User: The target is a phage gp6-like head-tail connector protein from Enterococcus cecorum: MNKGMNLPERLKFCLEATIFKKTDEETLDILRKLQTDNTIVSIGKIPVHDFATAALIYLNVISYDENCTENTDYLLEVYTGFKKDYENGTLNL

The starting design is a 64-residue minibinder: SEESSSEARALLLEAAILAYGPGPEEIRREIEELLERARDPEIIEAAREAKRLIEARLERRRRQ

Folding the sequences together gives this model.
Amino acid sequence: MNKGMNLPERLKFCLEATIFKKTDEETLDILRKLQTDNTIVSIGKIPVHDFATAALIYLNVISYDENCTENTDYLLEVYTGFKKDYENGTLNL
Amino acid sequence: SEESSSEARALLLEAAILAYGPGPEEIRREIEELLERARDPEIIEAAREAKRLIEARLERRRRQ
Repeated sequence: MNKGMNLPERLKFCLEATIFKKTDEETLDILRKLQTDNTIVSIGKIPVHDFATAALIYLNVISYDENCTENTDYLLEVYTGFKKDYENGTLNL
Repeated sequence: SEESSSEARALLLEAAILAYGPGPEEIRREIEELLERARDPEIIEAAREAKRLIEARLERRRRQ
């Protein structure tokens, strides 16, 4: 039986953590594991570890200055915009 | 199958996530390329919906 998350599930995990402001230990442990995931999203060419790092920055768990990557600014904009549409009821998760 | 349905939803989610970034036109082009090659009906349908979502997002950005 497969116990891991597939690529879309890993992306959804990062997204849900940012939307729901999840900073419990279980969530953070998973995000930190995702920080070592070198899988590249087939659309957009962004590795999973950058999604996870940006999520941790967005949640204020780690600092921008010490952890930002080339994709951090893009992904912070993505998380901000996605959360806004979720709060407006225009997005279903 | 449930795996194909899950992959189709994931593709739509992936496109929706990336469309909020600064390069939604590039994401649209990648989806258009996928539609030329895709054979799984569930993937084709998800890619078409993702394209509609991105086009709507581009129109909203244009009005801003």

What is the site like?

Reply: Target helices supply the hydrophobic L7, P8, L11, L15, F51, Y74, V78 and F82, alongside the charged K12, E77 and D85. Two target loop segments, V41 to I46 and T90 to L93, also contribute. All structures and outcomes here come from a prediction model, not from measurement, and real binding may differ.

User: The first round mutates the binder from I to L at position 17. What happens?

Reply: This helix 1 residue has no reliable contacts, since the model cannot place the starting design with confidence. The mutant ranks better and becomes the incumbent, the design that later mutations build on. Its L17 rests against target L15, V78 and F82. Leucine branches farther from the backbone than isoleucine, which probably suits both the helix and this hydrophobic patch.

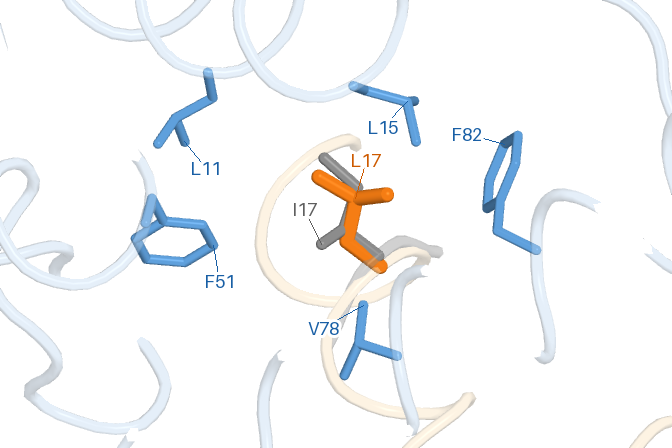
I to L at position 17, with the old side chain gray, the new one orange, and target L15, V78 and F82 among the blue residues. In every panel, a dashed line is a polar contact in that particular model; the text counts only contacts that most of the models share.

User: What about P to K at position 22?

Reply: Binder P22, in the loop after helix 1, lies against target Y74 and E77. The mutant is a far poorer predicted binder, so proline stays. No reliable placement emerges. Although lysine could pair with target E77, proline's compact, rigid ring may matter more.

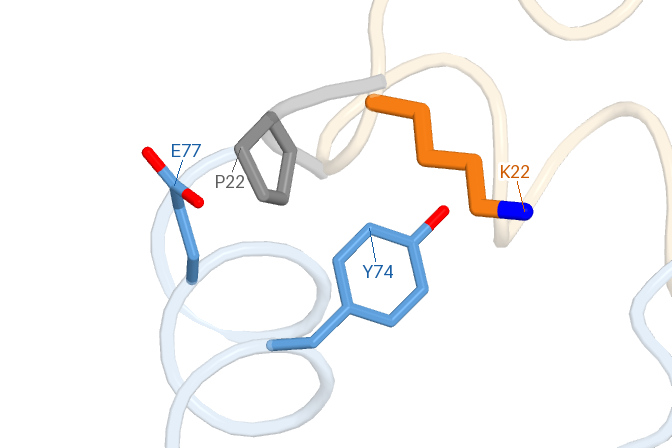
P to K at position 22, beside target Y74 and E77.

User: And E to S at position 30?

Reply: Binder E30, in helix 2, touches target I43 and hydrogen-bonds to the G44 backbone. Predicted affinity is about the same, and the incumbent stands. Serine still touches target I43 and bonds to its backbone, while binder E14 picks up the bond to G44. These and other small shifts seem to cancel out.

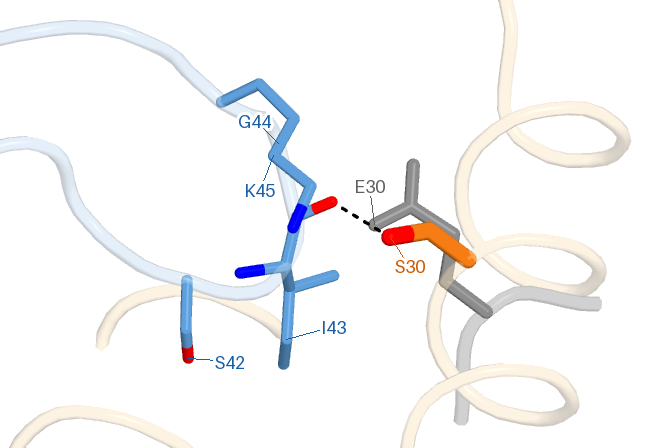
E to S at position 30, with target S42 through K45.

User: Next come A to I at position 10, L to M at position 17 and P to V at position 22.

Reply: Binder A10 meets target L7 and P8, L17 meets L15, V78 and F82, and P22 meets Y74 and E77. The combination underperforms badly in silico and is dropped. Its position on the target is uncertain. Crowding at position 10 is plausible, but no single mutation can be blamed.

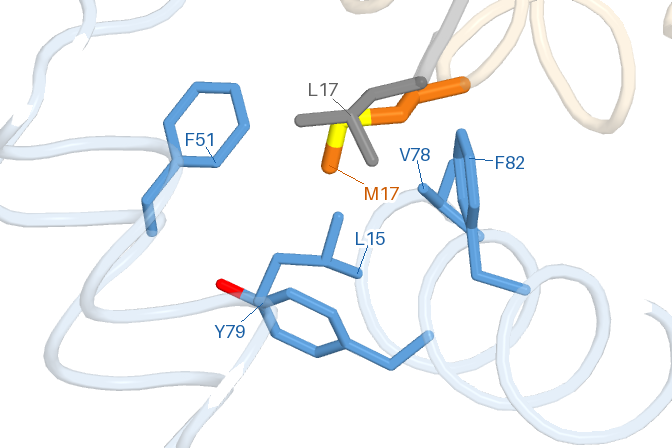
L to M at position 17, among target L15, V78 and F82.

User: How about E to Y at position 14, L to F at position 17 and G to F at position 21?

Reply: Binder E14 touches target V41 and hydrogen-bonds to S42 and the backbone of S42 and I43. Binder L17 occupies its hydrophobic patch, and G21 grazes target Y74, E77 and V78. This variant ranks far worse and is discarded. The model cannot settle on a placement, perhaps because three added rings are too bulky or the glutamate's bonds are missed.

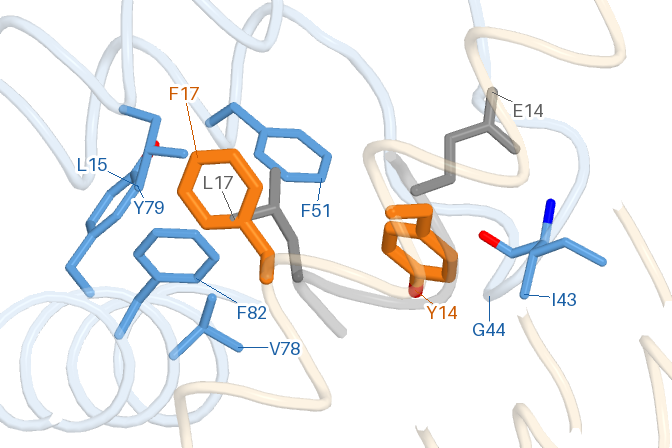
E to Y at position 14 and L to F at position 17, laid onto the incumbent's pose near target L15, I43 and F82.

User: What does R to N at position 57 do?

Reply: Binder R57, in helix 3, only brushes target D85. The ranking hardly moves, and arginine stays. Asparagine makes no lasting contact, while binder I31 gains one with target I43. The arginine apparently contributes little.

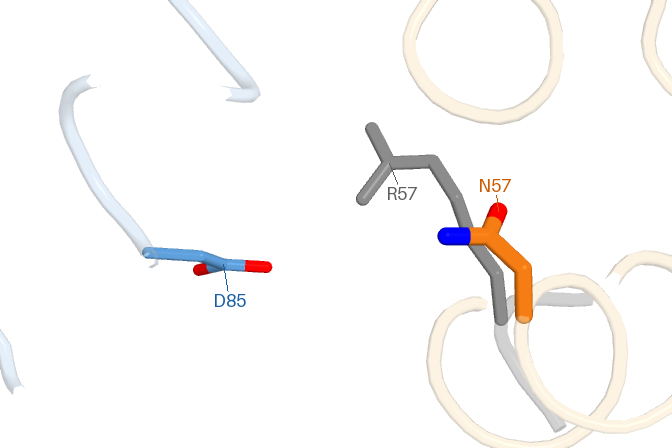
R to N at position 57, near target D85.

User: And L to F at position 17, alone?

Reply: Binder L17 sits among target L15, V78 and F82. With phenylalanine, the design is less likely to bind, by the model, so leucine remains. No dependable pose results. Since isoleucine also trails leucine, the patch seems to select for shape as well as hydrophobicity.

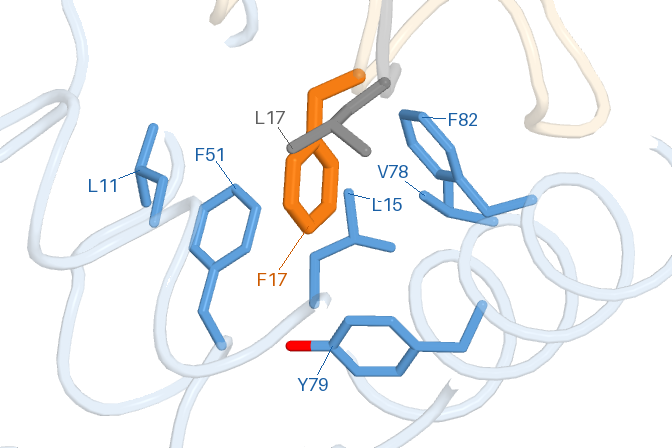
L to F at position 17, facing target L15, V78 and F82.

User: What follows from L to D at position 13?

Reply: Binder L13, in helix 1, leans on target P8, L11 and K12. Predicted affinity is lower, and the incumbent holds. The complex becomes uncertain. Aspartate might pair with target K12, but burying a charge against nonpolar neighbours probably costs more.

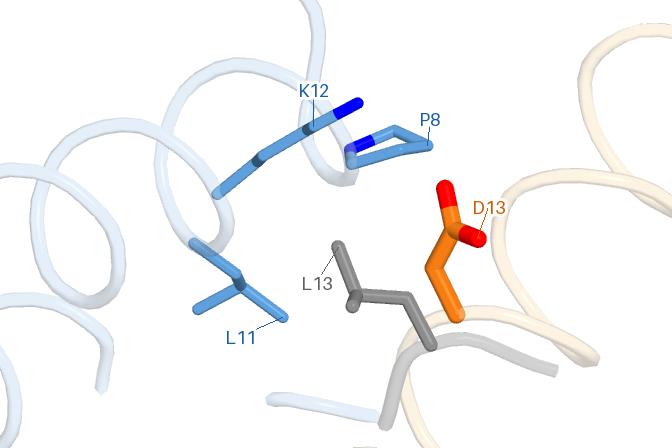
L to D at position 13, with target P8, L11 and K12.

User: How does Y to L at position 20 fare?

Reply: Binder Y20, at the end of helix 1, covers target V78, G81, F82, D85 and L91 and hydrogen-bonds to D85. The mutant ranks far worse and is set aside. It has no trustworthy pose, likely because leucine offers neither the broad ring nor the hydroxyl.

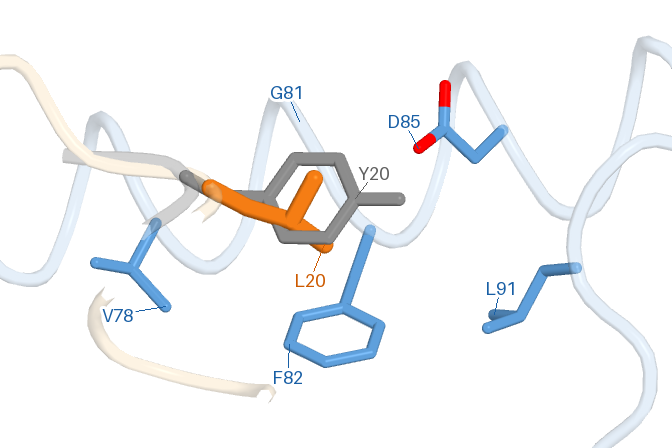
Y to L at position 20, near target F82, D85 and L91.

User: And L to I at position 18?

Reply: Binder L18, in helix 1, contacts target I43, F51 and Y74, and its backbone hydrogen-bonds to Y74. Isoleucine underperforms in silico and is not kept. The model loses confidence in the placement, suggesting that branching next to the backbone fits poorly here.

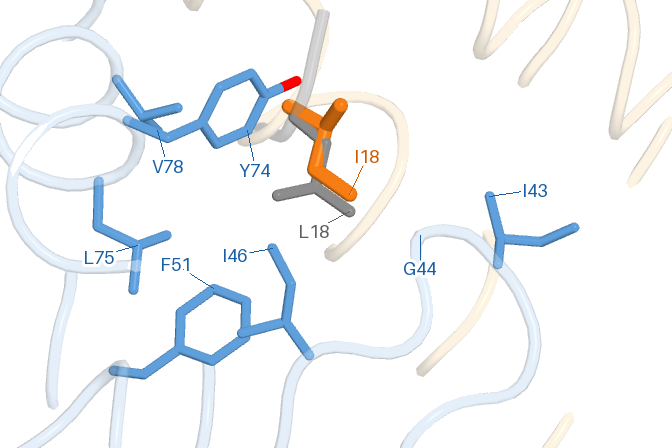
L to I at position 18, among target I43, F51 and Y74.

User: This round combines L to I at position 11, A to R at position 56 and R to M at position 57.

Reply: Binder L11 in helix 1 skims target I43. In helix 3, A56 has no lasting contact and R57 skims target D85. The result is a far better predicted binder and the new incumbent. Binder R56 touches and hydrogen-bonds to target N92, which binder L53 now also meets. Binder I11 grazes target S42 and I43, M57 holds no contact, and L18 lets go of target I43. The new grip on the target's C-terminal tail may explain the gain, though no mutation is isolated.

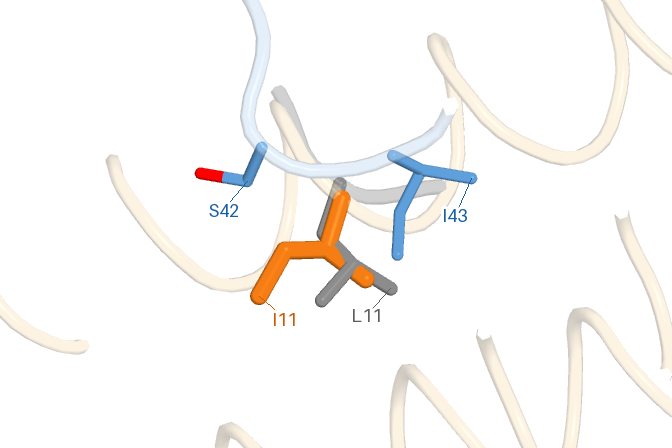
L to I at position 11, beside target S42 and I43.

User: What about S to T at position 4 with L to I at position 53?

Reply: Binder S4, early in helix 1, makes no stable contact, while L53 rests on target N92. The pair outperforms the incumbent in silico and is carried forward. Binder T4 stays off the interface, and the I53 backbone hydrogen-bonds to target N92. Binder M57 now reaches N92 too, and E14 and I31 reach target I43. The binder may sit more snugly, but the credit cannot be divided.

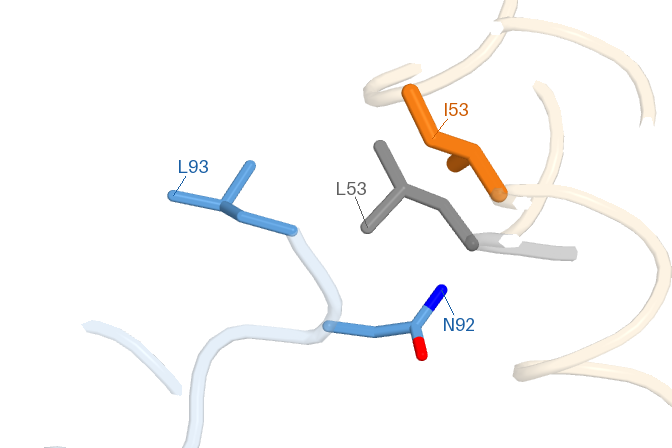
L to I at position 53, with target N92 and L93.

User: And E to V at position 2 with G to D at position 21?

Reply: Binder E2 has no regular partner, and the loop residue G21 lightly touches target Y74, E77 and V78. Predicted affinity is much lower, so neither mutation is kept. No clear pose remains. Aspartate may repel target E77 or strain a turn that suits glycine, though the valine could also matter.

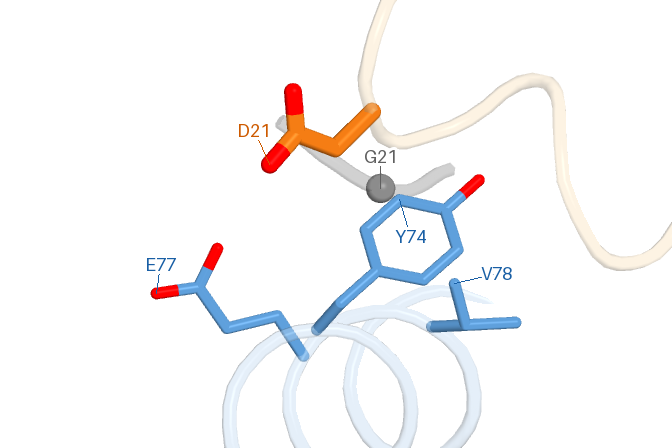
G to D at position 21, near target Y74, E77 and V78.

User: What comes of G to S at position 23?

Reply: In the same loop, binder G23 hydrogen-bonds through its backbone to target Y74. The serine variant ranks better and takes over as incumbent. Its S23 only grazes Y74, and binder L18 loses its backbone bond to Y74 while regaining contact with target I43. These contacts do not clearly explain the gain.

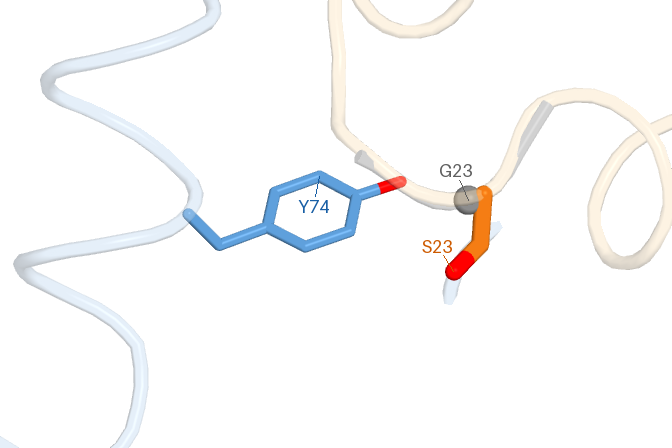
G to S at position 23, beside target Y74.

User: Then L to V at position 18?

Reply: Binder L18 now lies against target I43 and Y74. By the model, the mutant is much less likely to bind, so leucine is retained. Its placement is unreliable. Valine branches early, like isoleucine, and is smaller still, so leucine's shape and reach probably matter.

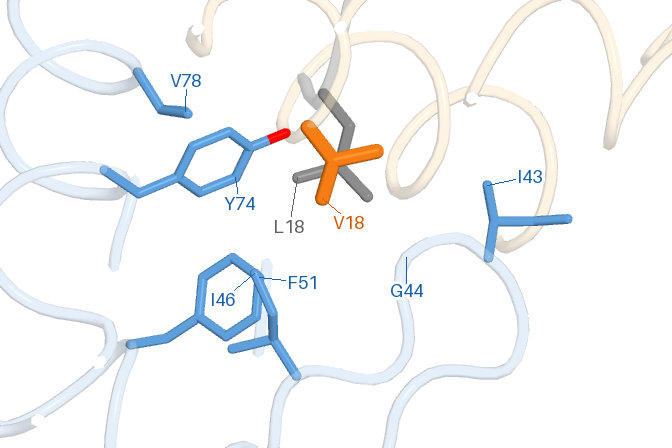
L to V at position 18, among target I43, F51 and Y74.

User: How about Y to E at position 20 with M to F at position 57?

Reply: Binder Y20 spans target V78, G81, F82, D85 and N92, hydrogen-bonding to D85 and the N92 backbone. Binder M57 touches N92 and bonds to it through its own backbone. This is a much poorer predicted binder, and it is dropped. Binder E20 keeps only target G81, F82 and D85, F57 has no lasting contact, and I53, R56 and R60 lose their bonds to the target's tail. Repulsion between the glutamate and target D85 is a likely contributor.

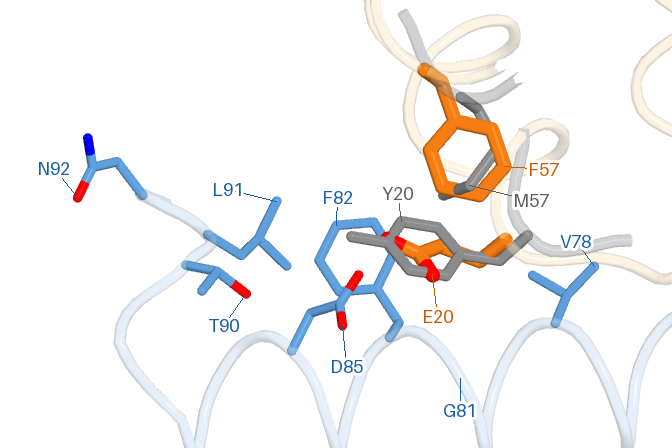
Y to E at position 20 and M to F at position 57, with target F82, D85 and N92.

User: And P to W at position 22?

Reply: Binder P22 still meets target Y74 and E77. Tryptophan ranks far worse, leaving the incumbent in place. It touches Y74 but not E77. Binder L18 regains its backbone bond to target Y74, and binder E30 loses its bond to target G44. As with lysine, the loop may miss proline's rigidity.

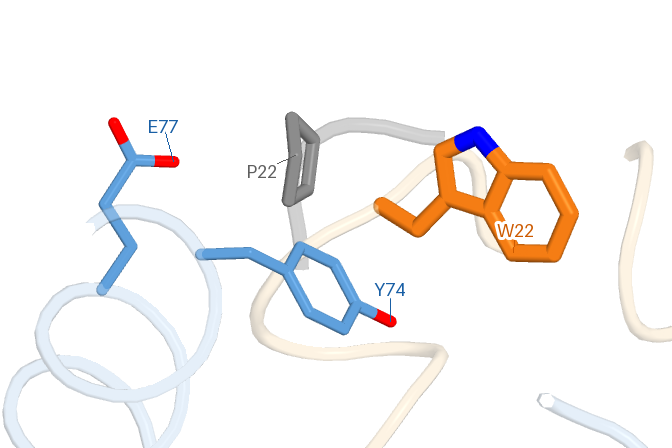
P to W at position 22, beside target Y74 and E77.

User: What of Y to H at position 20 with R to N at position 56?

Reply: Binder Y20 links the target helix around F82 and D85 to N92, while R56 touches target L93 and bonds to its backbone. The pair underperforms heavily in silico and is not adopted. Histidine keeps the D85 bond and touches target L91, but loses V78 and N92. Binder N56 has no stable partner, I53 loses its bond to target N92, and contacts around target S42 shift. A looser hold on the tail, from either mutation, may be responsible.

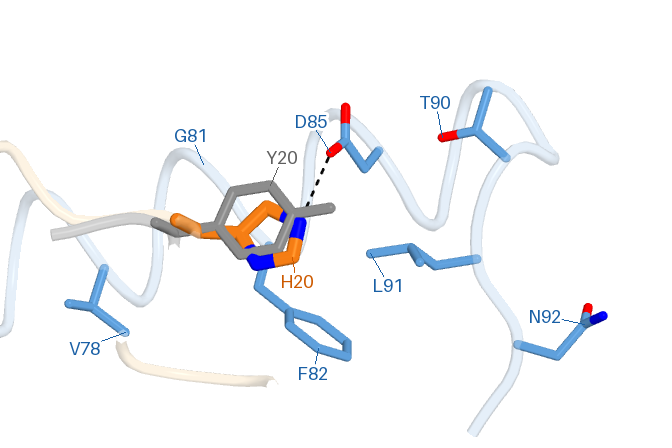
Y to H at position 20, near target F82, D85 and N92.

User: Which design is best overall?

Reply: The incumbent that gains S23, which also carries T4, I11, L17, I53, R56 and M57. It ranks far better than the start and has a confidently predicted interface: SEETSSEARAILLEAALLAYGPSPEEIRREIEELLERARDPEIIEAAREAKRIIERMLERRRRQ

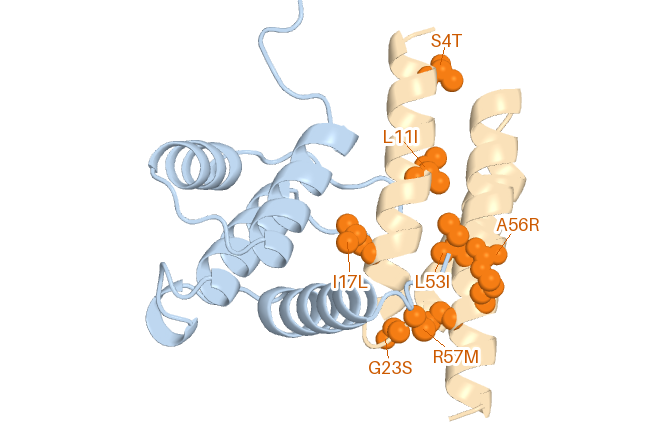
The final complex, with the target pale blue, the binder pale orange and side chains that differ from the start as orange spheres.

User: So what does this target want from a binder?

Reply: The predictions favor a helix with well-fitted hydrophobic side chains: binder L13 against target P8, L11 and K12, L17 against L15, V78 and F82, and L18 against I43 and Y74. They favor tyrosine at binder position 20, covering target F82 and bonding to D85, and proline at 22 against target Y74 and E77.

Polar contacts flank that core in the model. Binder E14 and E30 bond to the target backbone from S42 to G44, though serine does about as well at 30. On helix 3, binder I53, R56 and M57 hold target N92 and L93, and R60 pairs with target D85; their individual worth is unresolved.

The predictions disfavor isoleucine or phenylalanine at binder position 17, isoleucine or valine at 18, aspartate at 13, and replacing Y20 or P22. Less certainly, they also discourage acidic side chains beside target E77 or D85.